The starting design was an antibody Fv, a heavy chain (HC) paired with a light chain (LC), directed at an antibiotic biosynthesis monooxygenase from an unclassified Mycobacterium. Nothing was tested at the bench: the structures and all changes in binding came from a model.

Target sequence: MPVTVLLELRFKPDAVSQGRELMQRTLQVTRGFEGNLRTDVLIDQDDEAHWIVYEEWATVEHDEAYRAFRAGEGKVTELPPLLAAPPAKTRYETADV

Starting design: VH: QVQLVQSGAEVKKPGSSVKVSCKASGGTFKDLDISWVRQAPGQGLEWMGWIWSYFGDSNYAQKFQGRVIITADESSNTAYMELNSLKSEDTAVYYCAKLLSPGGGSSSSSSSSGFDIWGQGTMVTVSS VL: DIVLTQTPLSLPVSLGDQASISCRSSQSLVDSRGNNYLHWYLQKPGQSPKLLIYKASNRLSGVPDRFSGSGSGTDFTLKISRVEAEDLGVYFCSQTFDLLHITFGAGTKLELK

Co-folded model of the target and the binder:
């Protein structure tokens, strides 16, 4: 069953340009990962440093496998220094409303 | 209201290890971005490291690199800090803490702030 | 690492006094939008630290208005306009400008004369 993941990123204002370049490379890998159905970057219209990375995964297991990759071989060690706050992740299911 | 509840006090011998747990309870707690901070008796606060749930990645203060392991178990809403090769100078109260979440119920919340949620602390005593 | 230097290390007061505590950073904690990543805590005996002021000057909800924070960049001040008994304890500043190496000041003990 597909799941949606929202990843909230808050960059330091001085690091937005650097963050964009890093995330372009990072999300190329994400979009090619098994089970990734969609990955979009949504930028807050009132704050260019506030991003939501919108991800759709074919199953919870695919999301968990991707996260395990990022905890190990796929660590994005360049990202934490650019952030003004820890990333926040929430997993959702789609509702018929 | 989210609360962090830590495991109980421990007495350890030099050279052994300790693993302190930190369980999130109450309210909605969707991630375990937990820092660990220690305080030796009569001393100041010392940040040890944290885990970032999206990455499952831990970042440690250099002083503790190689001796500390910080993990999280989402199914139990519990974070863990393990400190290996204990020495007498590791005698301290160990706290888990969470940074103030941006946008969590406040329209003016922005980026990183201070630690607004702290566990009660776990006393770890290292003696022969 | 970013070093935070608090002065004084001990501040004896009488109840009702004003109190002023300084925190100086080895490097700037302000970003290009004016956010200062400097925070103040009170730790009462036998308790966990409690956040009072975040980002230099913002009081956390429930913190009395006798507490105020000021400063920018490298120099920061916490003021208490009228010290009450419940304000006694150790005050720490902390920075989150470097999320890889969060650091604390050594603390200032606010105590009765």
């Amino acid at each position: 069953m597909p799941v949606t993941v929202l990843l909230e990123l808050r960059f330091k204002p001085d690091a937005v340009s650097q963050g964009r370049e890093l995330m372009q490379r990072t999300l190329q890998v994400t979009r090619g990962f098994e089970g990734n159905l969609r990955t979009d970057v949504l930028i807050d219209q009132d704050d260019e440093a506030h991003w939501i990375v919108y991800e759709e995964w074919a199953t919870v297991e695919h999301d968990e496998a991707y996260r395990a990759f990022r905890a190990g071989e796929g660590k994005v060690t360049e990202l934490p220094p650019l952030l003004a706050a820890p990333p926040a992740k929430t997993r959702y299911e789609t509702a018929d409303v | 209201q989210v609360q962090l509840v830590q495991s109980g006090a421990e007495v350890k011998k030099p050279g052994s290890s300790v693993k302190v747990s930190c369980k999130a309870s109450g309210g909605t707690f969707k991630d375990l971005d937990i820092s660990w901070v220690r305080q030796a008796p009569g001393q100041g606060l010392e940040w040890m490291g944290w885990i970032w749930s999206y990455f499952g990645d831990s970042n440690y203060a250099q002083k503790f690199q190689g001796r500390v392991i910080i993990t999280a178990d989402e199914s139990s809403n519990t974070a863990y800090m393990e400190l290996n090769s204990l020495k007498s100078e590791d005698t301290a109260v160990y706290y888990c803490a969470k940074l103030l979440s941006p946008g969590g119920g406040s329209s003016s919340s922005s980026s990183s702030s201070g630690f607004d949620i702290w566990g009660q602390g776990t006393m770890v005593t290292v003696s022969s | 690492d970013i070093v935070l230097t608090q002065t004084p290390l001990s501040l004896p007061v009488s109840l009702g006094d004003q109190a002023s505590i300084s925190c100086r950073s080895s490097q700037s904690l302000v970003d290009s939008r004016g956010n200062n990543y400097l925070h103040w805590y009170l730790q009462k005996p036998g308790q966990s630290p409690k956040l009072l002021i975040y980002k230099a000057s913002n009081r956390l909800s429930g913190v009395p208005d006798r507490f105020s924070g000021s400063g920018s960049g490298t120099d920061f001040t916490l003021k208490i306009s009228r010290v009450e008994a419940e304000d006694l304890g150790v005050y720490f500043c902390s920075q989150t400008f470097d999320l890889l190496h969060i650091t604390f000041g050594a603390g200032t003990k606010l105590e009765l004369k």

Binder residues carry HC or LC, and residues without a prefix belong to the target. Numbering runs sequentially along each chain, not by an antibody scheme.

The Fv sat across the target segment from P80 to K89, which passes from a helix through a loop into a strand. In CDR-H2, HC W52 lay against P80, L83, P86 and P87, HC Y54 reached L7, Y66 and K89, and HC F55 touched L79 and P87, while HC D57 formed a salt bridge with K75. CDR-H3 met A84 and A85, with a main-chain hydrogen bond from HC S112 to A84. CDR-L3 covered P80, P81 and L83 to A85, and CDR-L1 faced P13, D14 and D47. Each mutant was built on, and compared with, the best design so far, called the parent.

## Mutant 1: HC D31N

Consider HC D31N, which was predicted to improve binding. The aspartate, in CDR-H1, had only grazed A88 and K89. The asparagine settled against both and hydrogen-bonded to the K89 backbone, while HC W50 shifted from P86 to P80. An amide can donate a hydrogen bond as well as accept one, so it probably suited this exposed stretch of strand better than a carboxylate. The swap was carried forward.

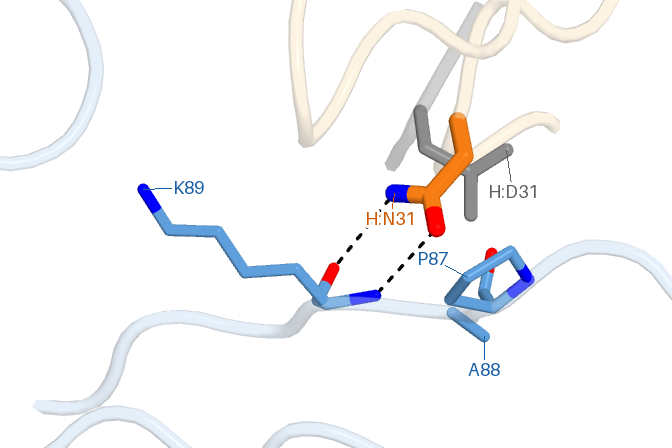
HC D31N beside target P87, A88 and K89, with the old side chain in gray, the new one in orange and the target's residues in blue. The close-ups each come from a single predicted structure, whose polar contacts are dashed; the text goes by what most predictions agree on, which may be fewer bonds.

## Mutant 2: HC S109E

For HC S109E, the predicted call was essentially no change in binding. The CDR-H3 serine had been at the edge of contact with R10. The glutamate formed a hydrogen bond to R10 through its backbone, but no salt bridge appeared. A backbone bond needs no particular side chain, and the added charge seemed to contribute little. The parent stayed.

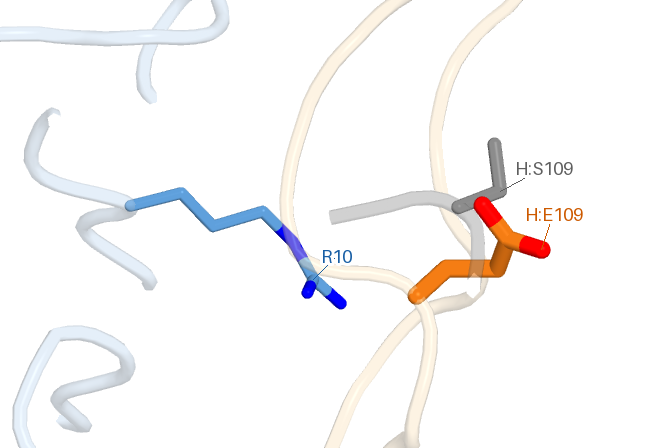
HC S109E with target R10.

## Mutant 3: HC S53T

In the HC S53T mutant, the modelled interaction with the target was preserved. Serine and threonine alike only brushed R67 from this CDR-H2 position. The extra methyl group apparently found nothing to pack against, and the swap was not kept.

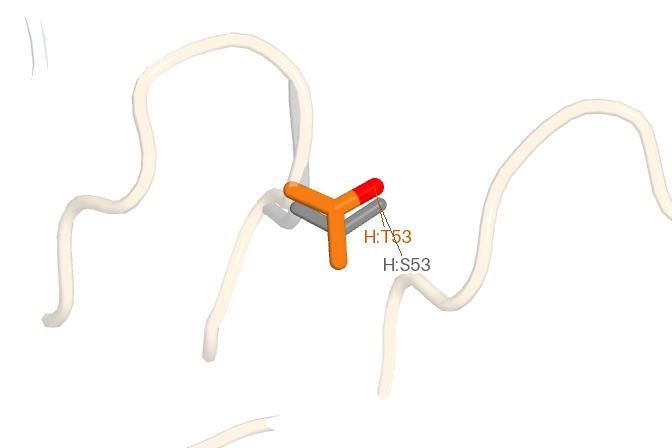
HC S53T, with no target residue near enough to be drawn.

## Mutant 4: LC D31Y

Once LC D31Y was introduced, the Fv became a weaker binder in the prediction. The CDR-L1 aspartate had rested on P13, and the tyrosine spread over K12, P13 and A84. However, HC S111 lost its contact with A84, HC S112 its main-chain bond to A84, and LC S32 its hydrogen bond to D14. The ring probably crowded its neighbours, costing more than its own packing returned. The aspartate was retained.

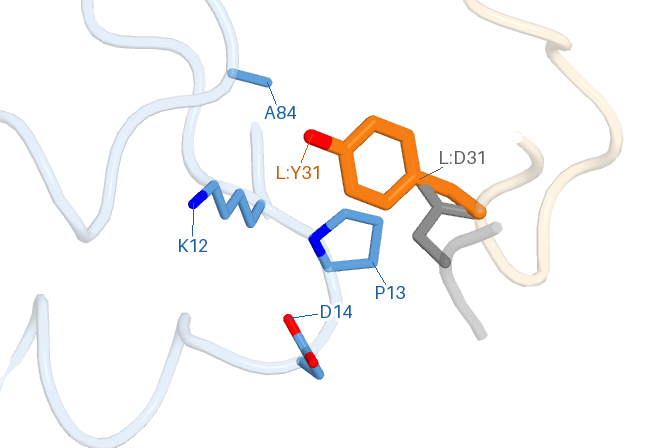
LC D31Y with target K12, P13, D14 and A84.

## Mutant 5: HC D57M + HC S113A

Following HC D57M + HC S113A, the target was predicted to be bound better than by the parent. In CDR-H2, HC M57 gave up the aspartate's salt bridge with K75 but packed against K75, V76 and P80. HC F55 took over the L7 contact from HC Y54 and lost a main-chain bond to A71. HC position 113, in CDR-H3, had no lasting contact as either serine or alanine.

A flexible, nonpolar side chain plausibly gained more on this patch than an exposed ion pair had provided. Still, the swaps came together, and an indirect effect of the alanine could not be excluded. Both entered the parent.

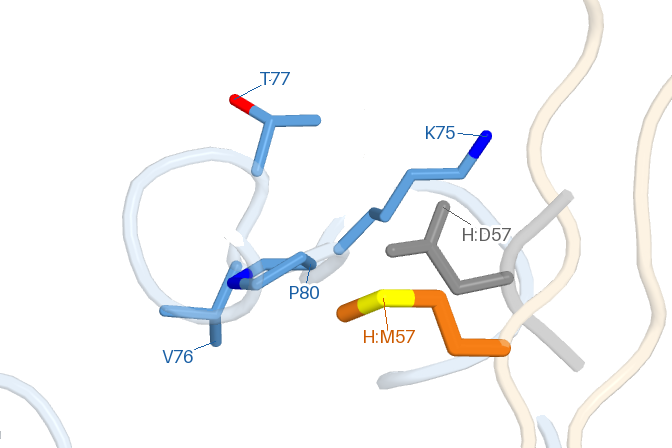
HC D57M with target K75, V76, T77 and P80.

## Mutant 6: HC S107R

With HC S107R, the Fv was expected to bind the target about equally well. Neither the serine nor the much longer arginine held a contact from this part of CDR-H3, so the new charge had no steady partner on the target. The swap was set aside.

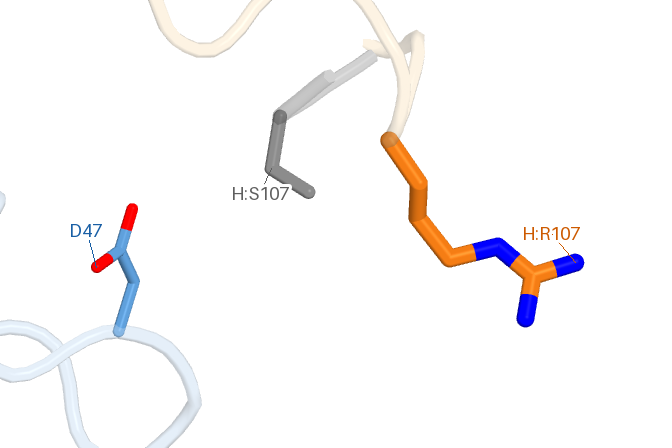
HC S107R with target D47.

## Mutant 7: HC S112F

HC S112F tended to worsen binding in the model. The CDR-H3 serine had lain against A85 and bonded main chain to main chain with A84, whereas the phenylalanine made no stable contact at all. HC S111 also came off A84, HC M57 off K75 and LC F97 off K12. New packing by HC Y54 on L7 and LC L99 on A84 did not compensate. The likely reason was that close backbone pairing left no room for a ring. The serine remained.

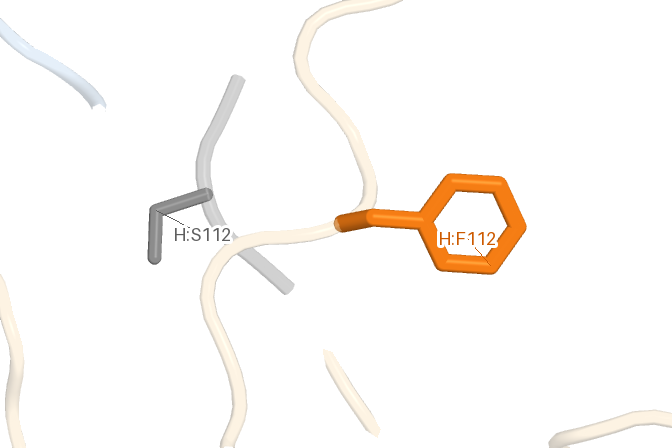
HC S112F, with the old binder overlaid on the new pose and no target residue within drawing range.

## Mutant 8: LC S32R

The prediction for LC S32R was that it did little or nothing to binding. In this parent, the CDR-L1 serine only skimmed P13 and D14. The arginine packed on both, made hydrogen bonds with them and formed salt bridges with D14 and E48. These contacts did not explain the flat result, although ion pairs open to water often gain little once desolvation and lost flexibility are paid for. The parent was unchanged.

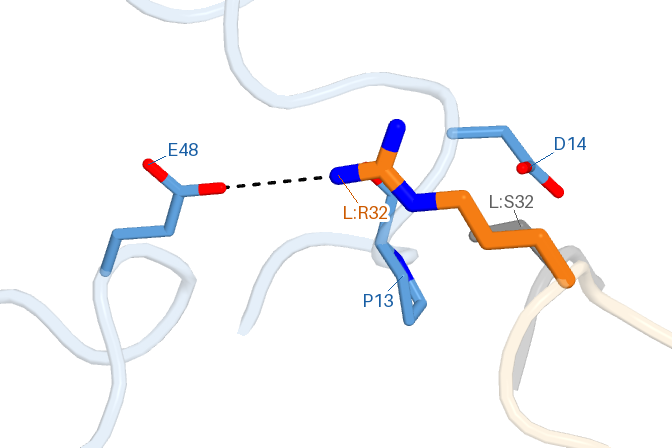
LC S32R with target P13, D14 and E48.

## Mutant 9: HC S58N

In the HC S58N mutant, predicted binding held at about the parent's level. The CDR-H2 serine had made a backbone hydrogen bond to K75, and the asparagine kept no regular contact. HC F55 also slipped off L79, and HC M57 off K75. The contacts left it unclear why these losses cost so little. The swap was dropped.

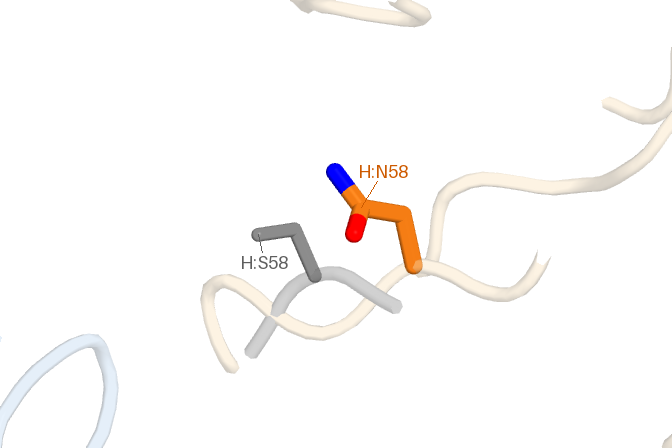
HC S58N, with no target residue close enough to show.

## Mutant 10: HC D33N + LC R33Y

Once HC D33N + LC R33Y was introduced, the Fv was modelled as a tighter binder. In CDR-H1, the aspartate had hardly reached P86 and P87, while the asparagine packed on P86. In CDR-L1, the arginine had touched P13 and formed a salt bridge with D47. The tyrosine kept P13, added packing on D47 and A49, and hydrogen-bonded to D47. HC S111 lost A84, and LC L100 lost P80.

Both changes made chemical sense: one removed a charge from beside a proline, and the other supplied a flat surface along with a polar group for D47. Neither was tried alone, so the credit could not be divided. Both were carried forward.

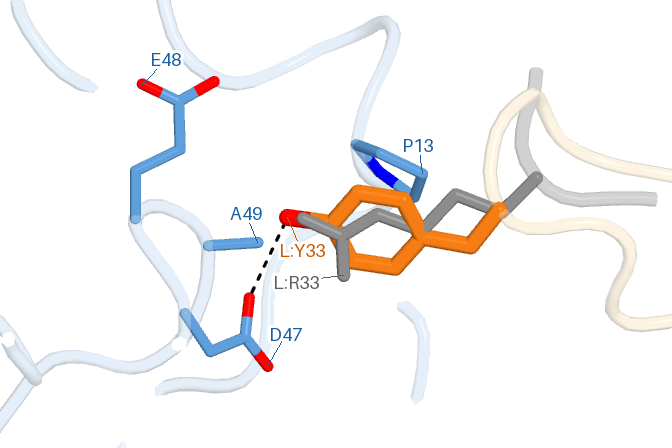
LC R33Y with target P13, D47, E48 and A49.

## Mutant 11: HC M57E

Following HC M57E, the target was predicted to be bound far worse than by the parent. The methionine had covered K75, V76 and P80. The glutamate made only glancing contact with K75 and did not restore the salt bridge once made by aspartate. HC S111 regained A84, to little avail. Since glutamate is about as long as methionine, the result suggested that this patch rewarded nonpolar character more than reach. The methionine stayed.

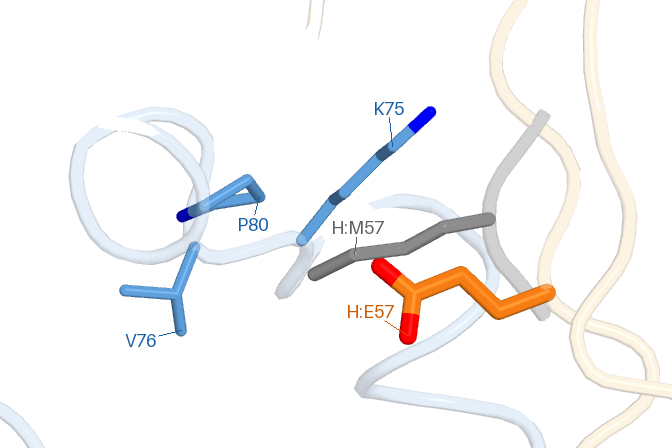
HC M57E with target K75, V76 and P80.

## Mutant 12: LC D31Y

When LC D31Y was made again, on the current parent, the Fv was expected to bind worse. As before, the tyrosine extended the aspartate's P13 contact to K12 and A84. This time LC Y33 lost its packing on D47 and A49 and its hydrogen bond to D47, although LC L100 recovered P80. Different neighbours suffered in the two backgrounds, which supported the idea that the ring was too bulky here. The swap was again left out.

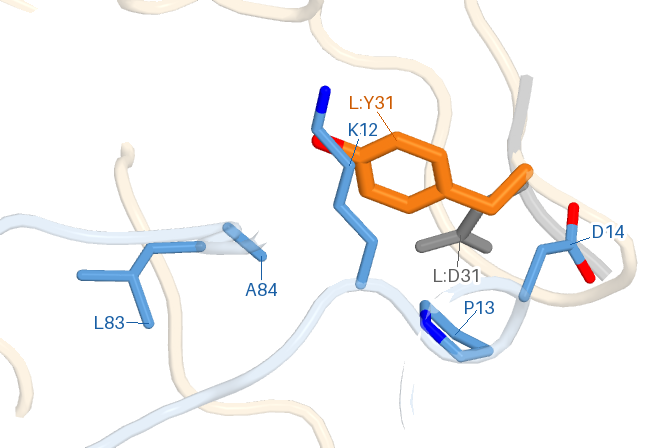
LC D31Y with target K12, P13, D14, L83 and A84.

## Mutant 13: HC S108N

HC S108N tended to leave computed binding alone. Like HC position 107 next to it in CDR-H3, this position had no persistent contact with the target before or after the swap. Exchanging one small polar side chain for another there had little to act on, and the parent stood.

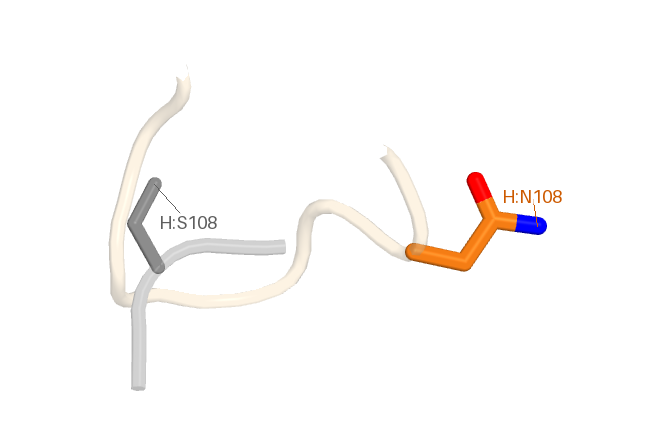
HC S108N, with the old binder superimposed on the new pose and no target residue near enough to appear.

## Mutant 14: LC L100F

For LC L100F, the predicted call was a large reduction in binding. The CDR-L3 leucine had packed on P81. The phenylalanine touched both P80 and P81, and HC M57 lost V76. So modest a change in contacts did not account for the size of the drop. One possibility was that the rigid ring fitted poorly against the helix and disturbed the adjoining CDR-H2 patch. The leucine was kept.

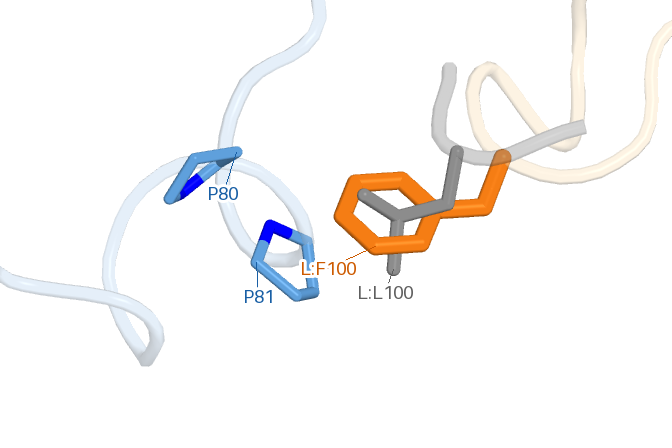
LC L100F with target P80 and P81.

## Mutant 15: HC Y54A

In the HC Y54A mutant, the predicted interaction with the target was strengthened. The CDR-H2 tyrosine had leaned on R67 and K89. The alanine packed on P87, and its backbone hydrogen-bonded to K89. HC F55 gained L83, HC S111 regained A84 and LC L100 regained P80. Against that, HC M57 lost V76, LC Y37 lost A84, and the framework residue HC E74 lost its salt bridge with R67. Removing the ring seemed to let the loop sit closer to P87 and K89. This mutant became the parent.

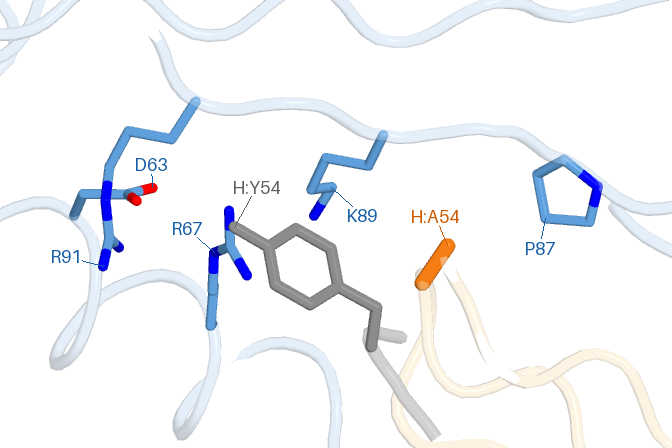
HC Y54A with target D63, R67, P87, K89 and R91.

## Mutant 16: HC F55D

Once HC F55D was introduced, the Fv became a much weaker binder by prediction. The CDR-H2 phenylalanine had nestled among L7, L9, L79, L83 and P87. The aspartate left the leucines and merely brushed R67, R70, A71 and P87. Hydrogen bonds from HC N33 to the P87 backbone and from the HC A54 backbone to K89 went too, and scattered packing gains elsewhere did not make up for them. A short, charged side chain presumably could neither fill this hydrophobic pocket nor tolerate burial in it. The phenylalanine remained.

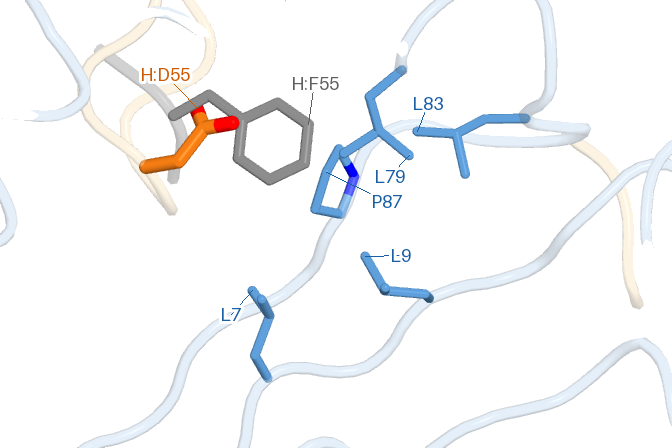
HC F55D with target L7, L9, L79, L83 and P87.

## Mutant 17: HC N31V + HC S106A

Following HC N31V + HC S106A, the target was expected to be bound worse than by the parent. The CDR-H1 asparagine had packed on A88 and K89 and bonded to the K89 backbone, and the valine kept none of this. HC K30 came off T90, HC A54 lost its bond to K89, and LC L100 lost P80. HC position 106, in CDR-H3, stayed clear of the target in both forms. Loss of the amide was the likelier cause, in keeping with mutant 1, though this pair did not isolate it. Neither swap was adopted.

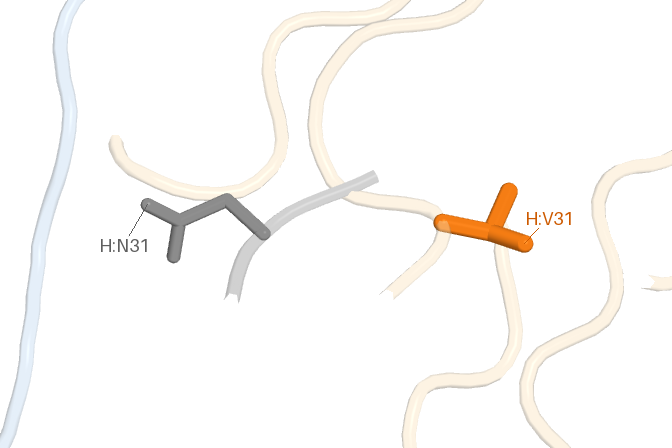
HC N31V, with the old binder laid over the new pose and no target residue close enough to be drawn.

## Mutant 18: HC N33Y + LC S32L

With HC N33Y + LC S32L, the Fv was predicted to bind far worse. In CDR-H1, the tyrosine still touched P86 but lacked the asparagine's hydrogen bond to the P87 backbone. In CDR-L1, the leucine replaced the serine's hydrogen bond to D14 with packing on P13 and D14. The light chain gained contacts with K12, L83 and A84, while HC K30 lost T90, HC A54 lost P87 and HC F55 lost L83.

The heavy-chain losses, and the earlier tolerance of arginine at LC position 32, pointed toward the bulky tyrosine. The leucine could also have contributed, since neither swap was made alone. The parent was retained.

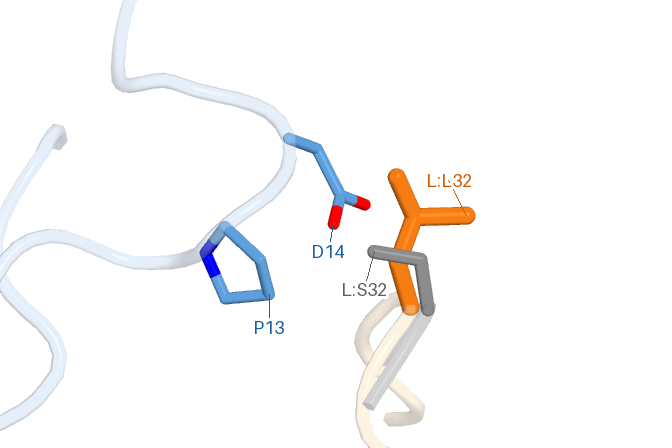
LC S32L with target P13 and D14.

## The resulting design

The best design was mutant 15, which carried HC D31N + HC D33N + HC Y54A + HC D57M + HC S113A + LC R33Y. It was predicted to bind far better than the starting design, and its interface was modelled with confidence.

Final design: VH: QVQLVQSGAEVKKPGSSVKVSCKASGGTFKNLNISWVRQAPGQGLEWMGWIWSAFGMSNYAQKFQGRVIITADESSNTAYMELNSLKSEDTAVYYCAKLLSPGGGSSSSSSSAGFDIWGQGTMVTVSS VL: DIVLTQTPLSLPVSLGDQASISCRSSQSLVDSYGNNYLHWYLQKPGQSPKLLIYKASNRLSGVPDRFSGSGSGTDFTLKISRVEAEDLGVYFCSQTFDLLHITFGAGTKLELK

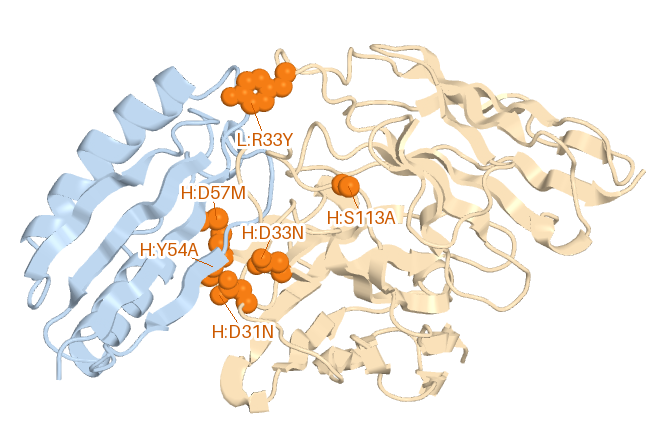
The whole final complex, with the target in pale blue, the binder in pale orange and the side chains that differ from the start as orange spheres.

## What this target wants

The predictions favored a hydrophobic core built on CDR-H2. HC F55 occupied the pocket of L7, L9, L79, L83 and P87, HC W52 covered P80, P86 and P87, and HC M57 lay across K75 and P80. The tryptophan was never varied, but an acidic swap at either of the other two positions was very costly. At P80 and P81, LC L100 did much better than a phenylalanine.

Along A84 to K89, the predictions favored small side chains and hydrogen bonds involving the main chain: HC S112 at A84, HC N33 at P87, and HC N31 and HC A54 at K89. Near P13, the compact LC D31 was preferred to tyrosine, while LC Y33 suited the surface at D47 and A49. Support for HC N33 and LC Y33 came from paired swaps and was less direct.

The changes to avoid were acids on the hydrophobic patches and rings at LC positions 31 and 100, HC positions 54 and 112, and probably HC position 33. Added charges at the rim and single swaps at HC positions 107 to 109 brought no clear predicted gain. Overall, the model favored a close, largely nonpolar fit with backbone hydrogen bonds over extra bulk or exposed salt bridges.